# Antibody Fv design against ferrous iron transport protein A

The target is ferrous iron transport protein A from Bacteroidota, a small component of a bacterial iron uptake system.

Target sequence: MEKTEMLDSYLSGDTLIMEEVIDNQLSIQLYCMGFLPGEKITIERIAPFGDPLIISVDDTFISLRRDDAAKIRVKRAES

Starting Fv: VH: DVQLQESGPGLVKPSQSLSLTCTVTGYSITSGGAWNWIRQFPGNELEWMGYIDYGGSTNYNPSLKSRISITRDTSKNQFFLQLNPVTTEDTATYYCAREDEYTYLFDYWGQGTLVTVSA VL: DIKMTQSPSLMSASPGEKVTMTCSASSSAGLYYWYQQKPRSSPKPWIYLTSYLVSGVPARFSGSGSGTSYSLTISSMEAEDAATYYCQQLLKKVYTFGAGTKLEIK

A model of the two together, with the target as the first chain:
Amino acid sequence: MEKTEMLDSYLSGDTLIMEEVIDNQLSIQLYCMGFLPGEKITIERIAPFGDPLIISVDDTFISLRRDDAAKIRVKRAES
Amino acid sequence: DVQLQESGPGLVKPSQSLSLTCTVTGYSITSGGAWNWIRQFPGNELEWMGYIDYGGSTNYNPSLKSRISITRDTSKNQFFLQLNPVTTEDTATYYCAREDEYTYLFDYWGQGTLVTVSA
Amino acid sequence: DIKMTQSPSLMSASPGEKVTMTCSASSSAGLYYWYQQKPRSSPKPWIYLTSYLVSGVPARFSGSGSGTSYSLTISSMEAEDAATYYCQQLLKKVYTFGAGTKLEIK
């Protein structure tokens, strides 16, 4: 139930709205890279064996371990 | 089983055009991924030049954008590099490489072909 | 202006020694990779997405990093590990290689 609200529960190609990061250190890292609450995150790829995720905001790509994705609350983008 | 092989002239004069072919076997260049040109200078520095992806879209290194063109012939499973005009600073070993669609890793490389630009 | 700085440019290690080489980026975002190259050969994919070993790479290799600093580590040097290692960044559709670290066996 709670996992369906976190980024790690979604699939490649999904576009989501970032709501909050529930870890202070991770939030600082993400914010410095432009991954902010309210931004549209796309799951571009999920690497073989399910880890890591490649996610993007606009043209900025990062890789994210699934354990860290589990700390990012999101919702589906409207459409 | 995926193999890439570069071919073309090894010697080009300054101010002329460099043309190379990458022949791909064991995988269709329209099935996925991106098909890249990467060069290595005599000092061993690597430079990404650009790609043409499986759908035919191109992306070029901004430093080369005025001189580079990458095209393909899907019926021959080949893609091509054009660099015009060249100078002696374009002397390098030229590689073609496949960019994996899932990880963006350059997972298969050709053997490389040396191109010398000399008067 | 994306820039990748590798250090050291040259290093030596005896068999069994731990080896660490580093790659620094001018931006904290991006995707990071390592390639191994031996003389007269094309680069080989080695590590993808910071820390994942390409199939066939020995388990003594590891990759780590975050932000602007990334490392390749060999837990115990073997003679076959002598090669040049390149880090590579993908950021905003631009692919940038470091200058390489040449690793020699003592």
């Amino acid at each position: 139930m709670e996992k369906t609200e976190m980024l790690d529960s979604y699939l490649s190609g999904d576009t989501l709205i970032m709501e909050e990061v529930i870890d202070n250190q991770l939030s600082i890292q993400l914010y410095c890279m432009g991954f902010l609450p309210g931004e549209k995150i796309t799951i571009e790829r999920i690497a073989p064996f399910g880890d890591p995720l490649i996610i993007s905001v606009d043209d900025t790509f990062i890789s994210l371990r699934r354990d860290d994705a589990a700390k990012i609350r999101v919702k589906r983008a409207e459409s | 089983d995926v193999q890439l092989q570069e071919s073309g002239p090894g010697l080009v004069k300054p101010s002329q055009s460099l043309s190379l072919t990458c022949t791909v076997t064991g995988y269709s260049i329209t099935s996925g991924g991106a098909w890249n040109w990467i060069r290595q200078f005599p000092g061993n520095e690597l430079e990404w030049m650009g790609y043409i992806d499986y759908g035919g879209s191109t992306n070029y290194n901004p430093s080369l954008k005025s001189r580079i063109s990458i095209t393909r012939d899907t019926s021959k499973n080949q893609f091509f590099l054009q660099l015009n005009p060249v100078t002696t600073e374009d002397t390098a070993t030229y590689y073609c490489a496949r960019e994996d669609e899932y990880t963006y890793l350059f997972d298969y490389w050709g053997q490389g072909t040396l191109v010398t630009v000399s008067a | 202006d994306i820039k990748m700085t590798q250090s050291p440019s040259l290093m030596s290690a005896s068999p069994g020694e731990k080896v660490t080489m580093t790659c620094s980026a001018s931006s904290s975002a991006g995707l990071y990779y390592w390639y191994q190259q031996k003389p007269r050969s094309s680069p080989k994919p080695w590590i993808y997405l910071t820390s994942y070993l390409v199939s066939g790479v020995p388990a003594r290799f590891s990759g780590s990093g975050s932000g602007t600093s990334y490392s390749l580590t060999i837990s115990s040097m073997e003679a076959e590990d002598a090669a040049t290692y390149y880090c590579q960044q993908l950021l905003k559709k631009v692919y940038t290689f470091g200058a390489g670290t040449k690793l020699e066996i003592k």

The site centres on the target's strand residues R45, A47, I54, F61, I62 and S63, with loop residues P48, D51, P52 and D59 and the helical M33 around them. Binder residues carry H: or L: for the heavy or light chain, and unprefixed residues belong to the target. Numbering is sequential along each chain.

Each variant is made from the best design so far, the incumbent, and compared with it. All structures, and all judgements of whether a mutation strengthens, weakens or preserves binding, are computed rather than measured.

## CDR-L1 beside the helix

Our model suggests that L:S28K hinders recognition of the target. The serine only grazes C32 and M33, and with lysine the complex has no reliable predicted arrangement. A long, charged side chain may be a poor match for these largely nonpolar neighbours. The serine stays.

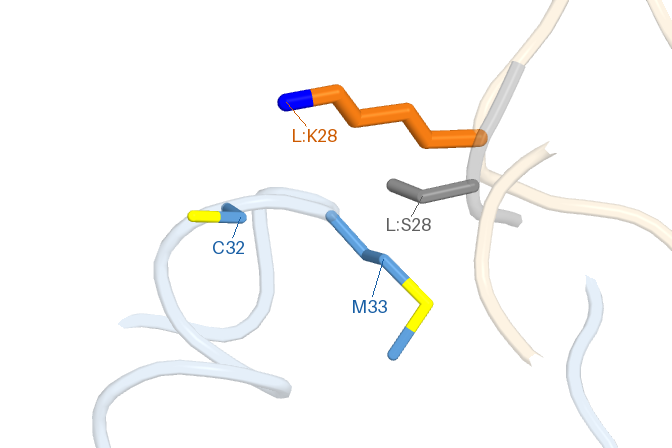
L:S28K beside C32 and M33, with the old side chain in gray, the new one in orange and target residues in blue. In every panel, a dashed line is a polar contact in that particular model; some don't hold up in repeat predictions, and the text doesn't count them.

## CDR-H3 over the strands

For H:Y104L, predicted affinity worsens. The tyrosine rests against R45, I54 and F61, whereas the leucine variant cannot be placed with confidence. Leucine is hydrophobic too, so the missing feature is probably the broad, flat ring, which suits both arginine and phenylalanine as neighbours.

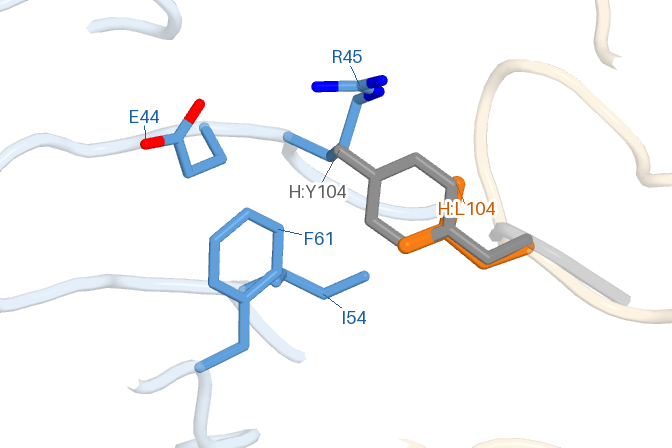
H:Y104L with target residues E44, R45, I54 and F61.

With H:Y104F in place, the target is predicted to be engaged about as well as by the incumbent. Phenylalanine keeps the contacts with R45, I54 and F61, suggesting that the ring does the work without the hydroxyl. A tie does not displace the incumbent, so the mutation is not adopted here.

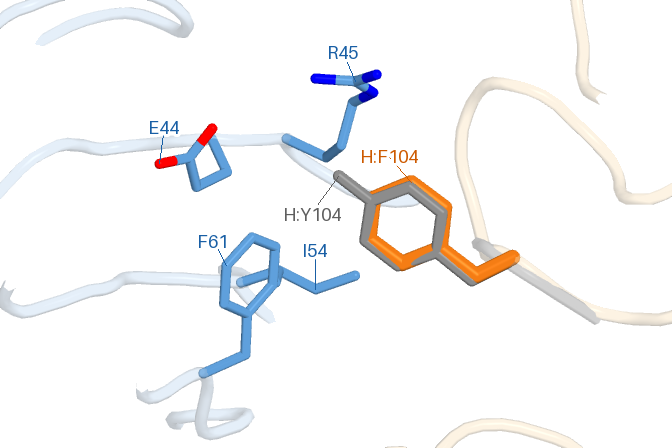
H:Y104F among E44, R45, I54 and F61 of the target.

The modelling suggests that H:Y104R greatly loosens binding. No dependable pose replaces the tyrosine's packing on R45, I54 and F61. Arginine removes the aromatic ring and brings a positive charge next to R45 and two hydrophobic side chains, which may explain why it fares worse than leucine.

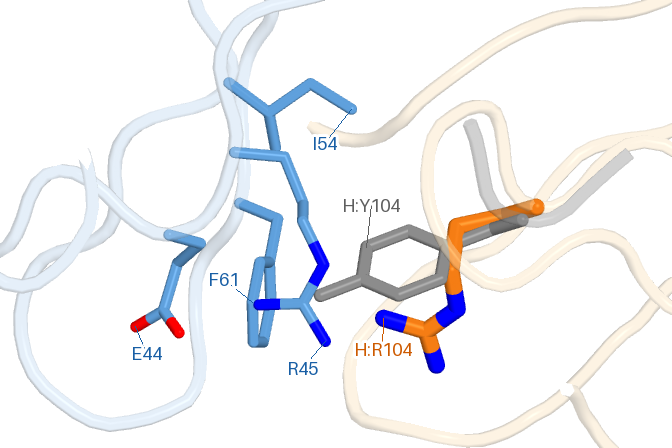
H:Y104R with E44, R45, I54 and F61 drawn on the target.

## CDR-L2 and CDR-L1 along the loop and strands

If the binder carries L:Y52K, it is expected to bind much less strongly. The tyrosine hydrogen-bonds to D51 and lies against D51 and P52, while the lysine variant has no credible pose. Lysine could in principle pair with the aspartate, but that apparently cannot replace the packing against this loop.

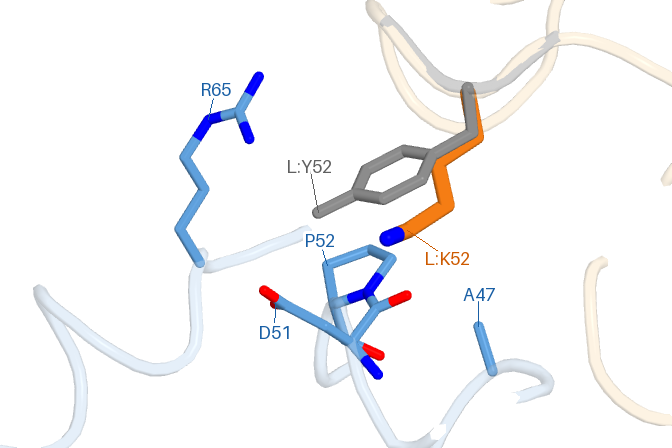
L:Y52K laid onto the earlier design's pose, near A47, D51, P52 and R65.

In the presence of L:T50Q, computed binding appears essentially unaffected. Threonine and glutamine both make only glancing contact with S63, so the longer neutral side chain seems to find nothing more to hold. The incumbent keeps threonine.

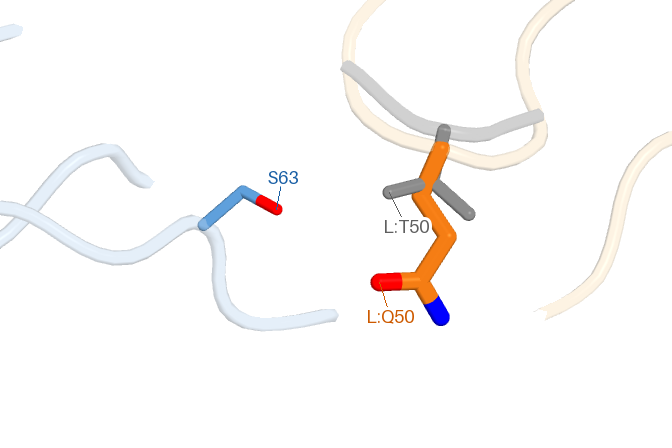
L:T50Q next to target residue S63.

Our model suggests that L:G30V severely hinders recognition. The glycine forms a backbone-to-backbone hydrogen bond with F61, and the valine variant finds no convincing fit. Such a bond needs the two main chains close together, and a branched side chain probably crowds them or disfavours the required backbone shape.

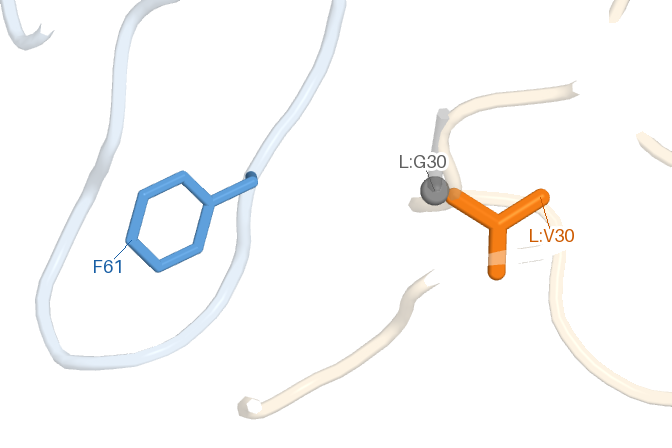
L:G30V beside F61 of the target.

Predicted affinity drops sharply for L:Y52R. The tyrosine's hydrogen bond to D51 and packing on D51 and P52 give way to an uncertain pose. As with lysine, a nearby aspartate does not seem enough to make a positive side chain welcome.

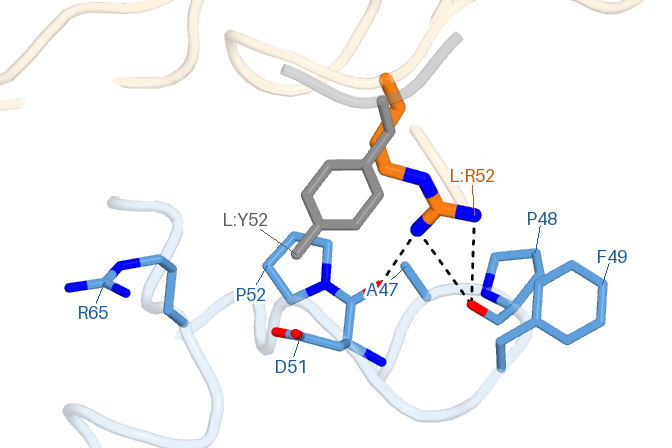
L:Y52R with target residues A47, P48, F49, D51, P52 and R65.

With L:L49Y in place, the target is predicted to be engaged far worse than by the incumbent. Leucine nestles against P52, I54 and S63, and the tyrosine variant cannot be positioned reliably. The space is probably too tight for a large, rigid ring. The starting design remains the incumbent.

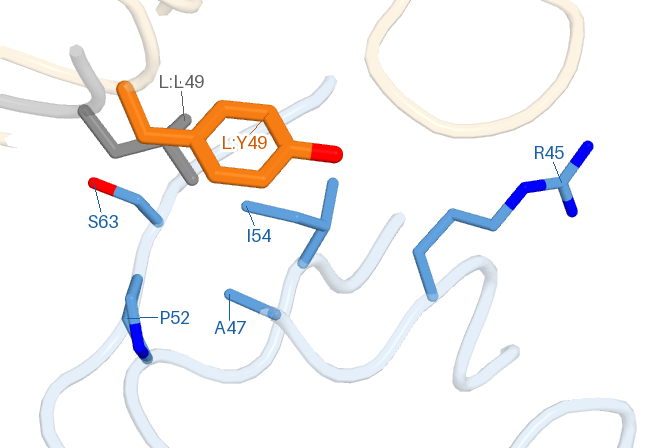
L:L49Y among R45, A47, P52, I54 and S63.

## CDR-H3 around R45

The modelled complex suggests that H:Y102F leaves binding about the same. The tyrosine brushes R45 and I54, and phenylalanine adds equally faint contacts with A47 and P48. Neither ring packs firmly, which may be why the hydroxyl matters little. The tyrosine is retained.

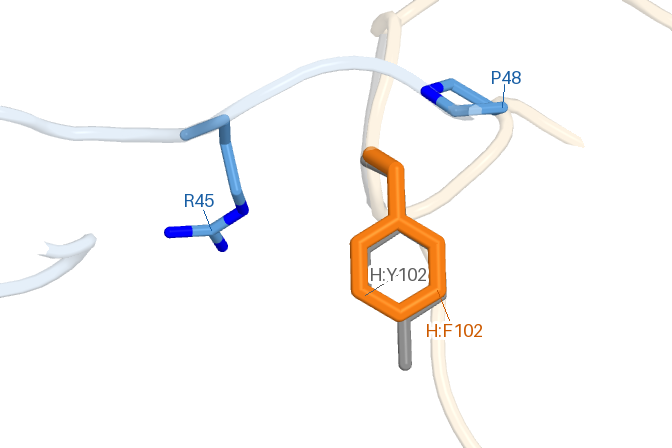
H:Y102F near target residues R45 and P48.

If the binder carries H:E101Y, it is expected to bind more strongly. Glutamate makes a backbone hydrogen bond with R45, and tyrosine preserves it while also packing against that residue. Although glutamate looks like the natural partner for arginine, it forms no salt bridge in the model, and the added packing plausibly offers more. This variant becomes the incumbent.

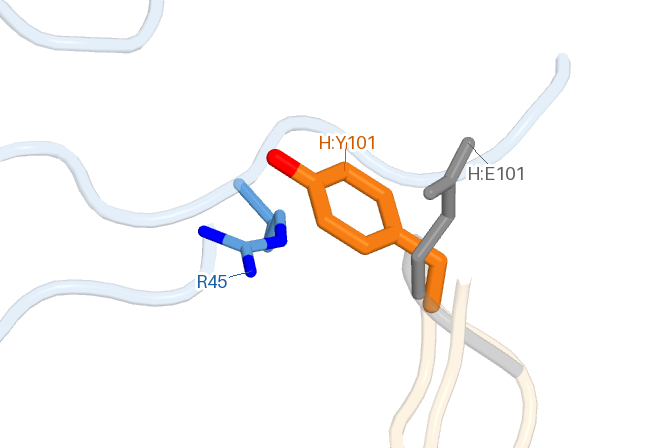
H:E101Y beside R45 of the target.

In the presence of H:Y101I, computed binding appears greatly diminished. Where tyrosine both bonds to and packs on R45, isoleucine yields no trustworthy complex. Hydrophobicity alone seems insufficient, and branching close to the main chain may disturb the backbone hydrogen bond. H:Y101 stays.

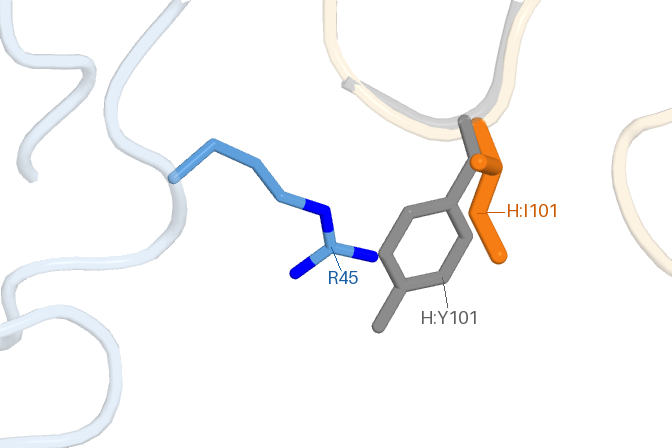
H:Y101I with target residue R45.

## Both chains around I54

Our model suggests that L:L31M hinders recognition. Leucine sits against I54, F61, I62 and S63, and methionine keeps the hydrophobic partners but loses S63. The branched leucine probably fills this spot better than a slimmer, more flexible chain, and it is kept.

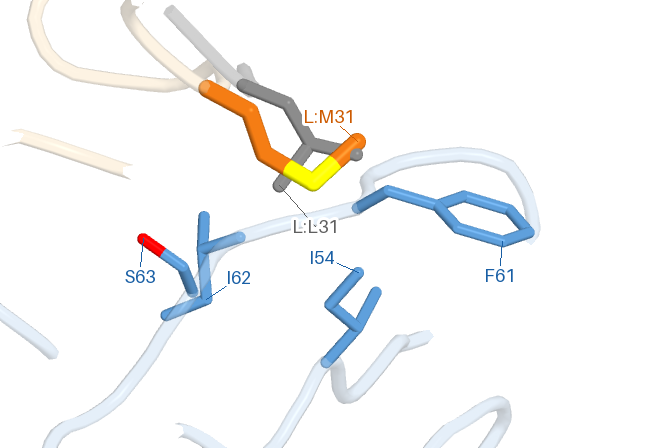
L:L31M among I54, F61, I62 and S63.

For H:Y104F, now made alongside H:Y101, predicted affinity improves. Either ring packs on R45, I54 and F61, so the contacts do not explain the gain. The same mutation was neutral alongside H:E101, and since both positions touch R45, one may influence the other. The new incumbent carries H:E101Y and H:Y104F.

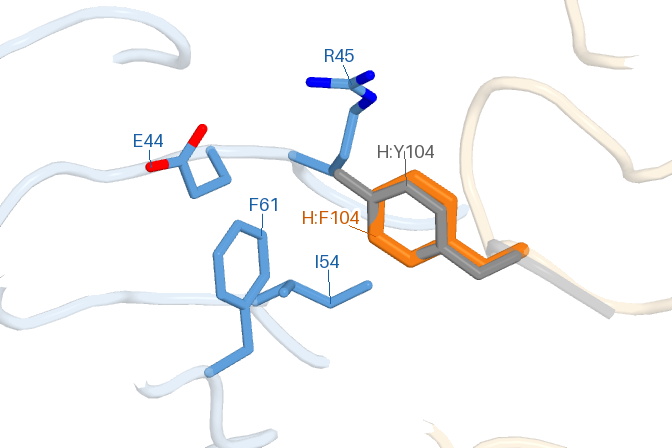
H:Y104F with target residues E44, R45, I54 and F61.

With H:T103F in place, the target is predicted to be engaged worse than by the incumbent. Threonine lightly touches A47, P48 and I54, while phenylalanine presses on A47. Elsewhere, L:K92 gains a backbone-to-backbone hydrogen bond with D59 and L:K93 packs on D59, but L:L49 loses its packing on P52 and L:Y52 its packing on D51. The bulky ring may tilt the Fv toward CDR-L3 at the expense of CDR-L2. Threonine is retained.

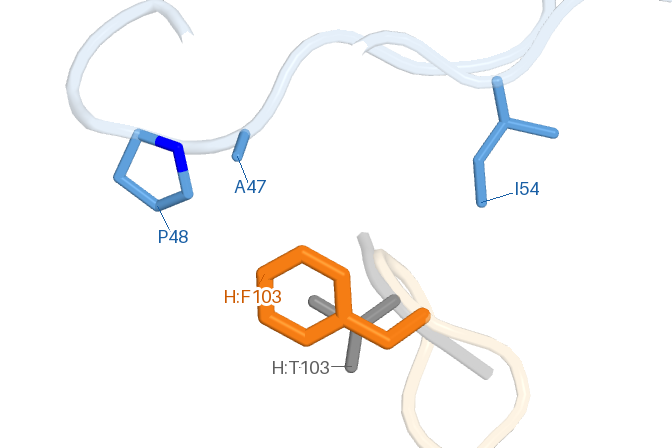
H:T103F near A47, P48 and I54.

## CDR-L2 beside S63 and P52

The modelled complex suggests that L:T50E tightens binding. Glutamate, like threonine, only skims S63, and a hydrogen bond from L:S28 to the backbone of C32 is lost, so direct contacts do not account for the result. Because glutamine made no difference in an earlier background, a longer-range effect of the negative charge is one possibility. L:T50E joins the incumbent.

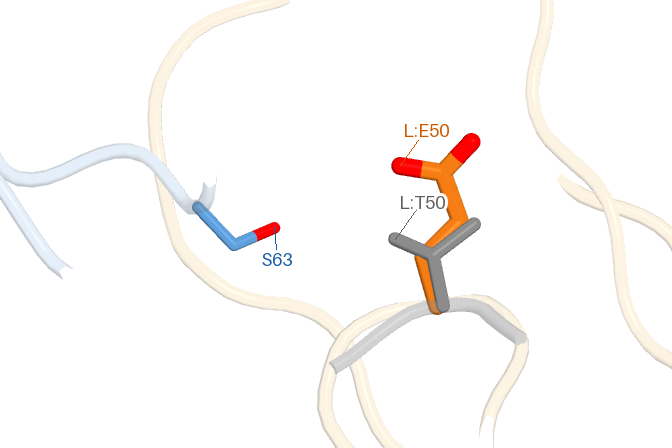
L:T50E next to S63 of the target.

If the binder carries L:Y52M, it is expected to bind about as strongly. In this incumbent the tyrosine packs on D51 and P52 without its original hydrogen bond. Methionine keeps only P52, while H:T103 gains packing on P48. Set beside the earlier lysine and arginine variants, this suggests that uncharged packing on P52 matters more than the ring itself. The incumbent keeps its tyrosine.

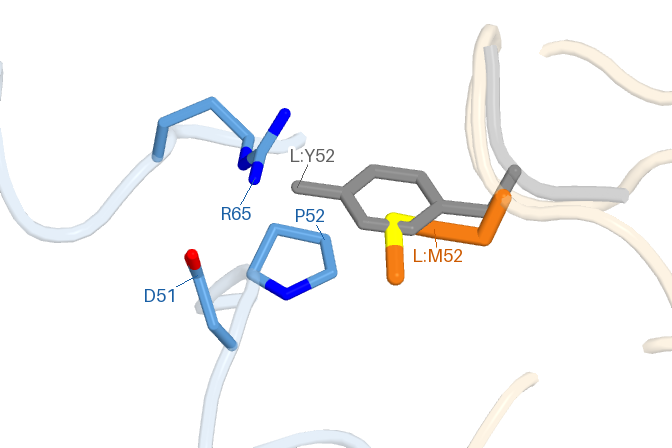
L:Y52M with target residues D51, P52 and R65.

## The whole interface

The best design combines H:E101Y, H:Y104F and L:T50E. It is predicted to bind far better than the starting Fv, with moderate confidence in the modelled interface.

Final Fv: VH: DVQLQESGPGLVKPSQSLSLTCTVTGYSITSGGAWNWIRQFPGNELEWMGYIDYGGSTNYNPSLKSRISITRDTSKNQFFLQLNPVTTEDTATYYCAREDYYTFLFDYWGQGTLVTVSA VL: DIKMTQSPSLMSASPGEKVTMTCSASSSAGLYYWYQQKPRSSPKPWIYLESYLVSGVPARFSGSGSGTSYSLTISSMEAEDAATYYCQQLLKKVYTFGAGTKLEIK

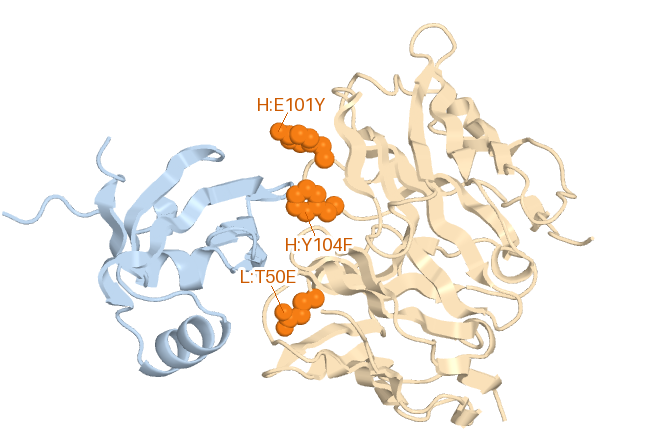
The final complex, with the target in pale blue, the binder in pale orange and side chains that differ from the start as orange spheres.

The predictions favor a binder that covers the hydrophobic strand surface around I54 and F61 from both chains. In CDR-H3 that means aromatic rings: H:Y101 packing on R45 while keeping the backbone hydrogen bond, and H:F104 spanning R45, I54 and F61. In the light chain it means L:G30 for main-chain pairing with F61, and the leucines L:L31 and L:L49 against I54 and S63. L:52 suits an uncharged side chain that can lie on P52, either tyrosine or methionine.

At the rim, the small L:S28 and L:A29 rest on M33, and L:K92 lies against D59. Glutamate is favored at L:50 for reasons the contacts leave open, and H:102 accepts tyrosine or phenylalanine.

The predictions disfavor positive charge at L:28, L:52 and H:104, aliphatic substitutes for the rings at H:101 and H:104, and methionine at L:31. They also argue against added bulk at L:30, L:49 and H:103, where the smaller original residues appear to fit better.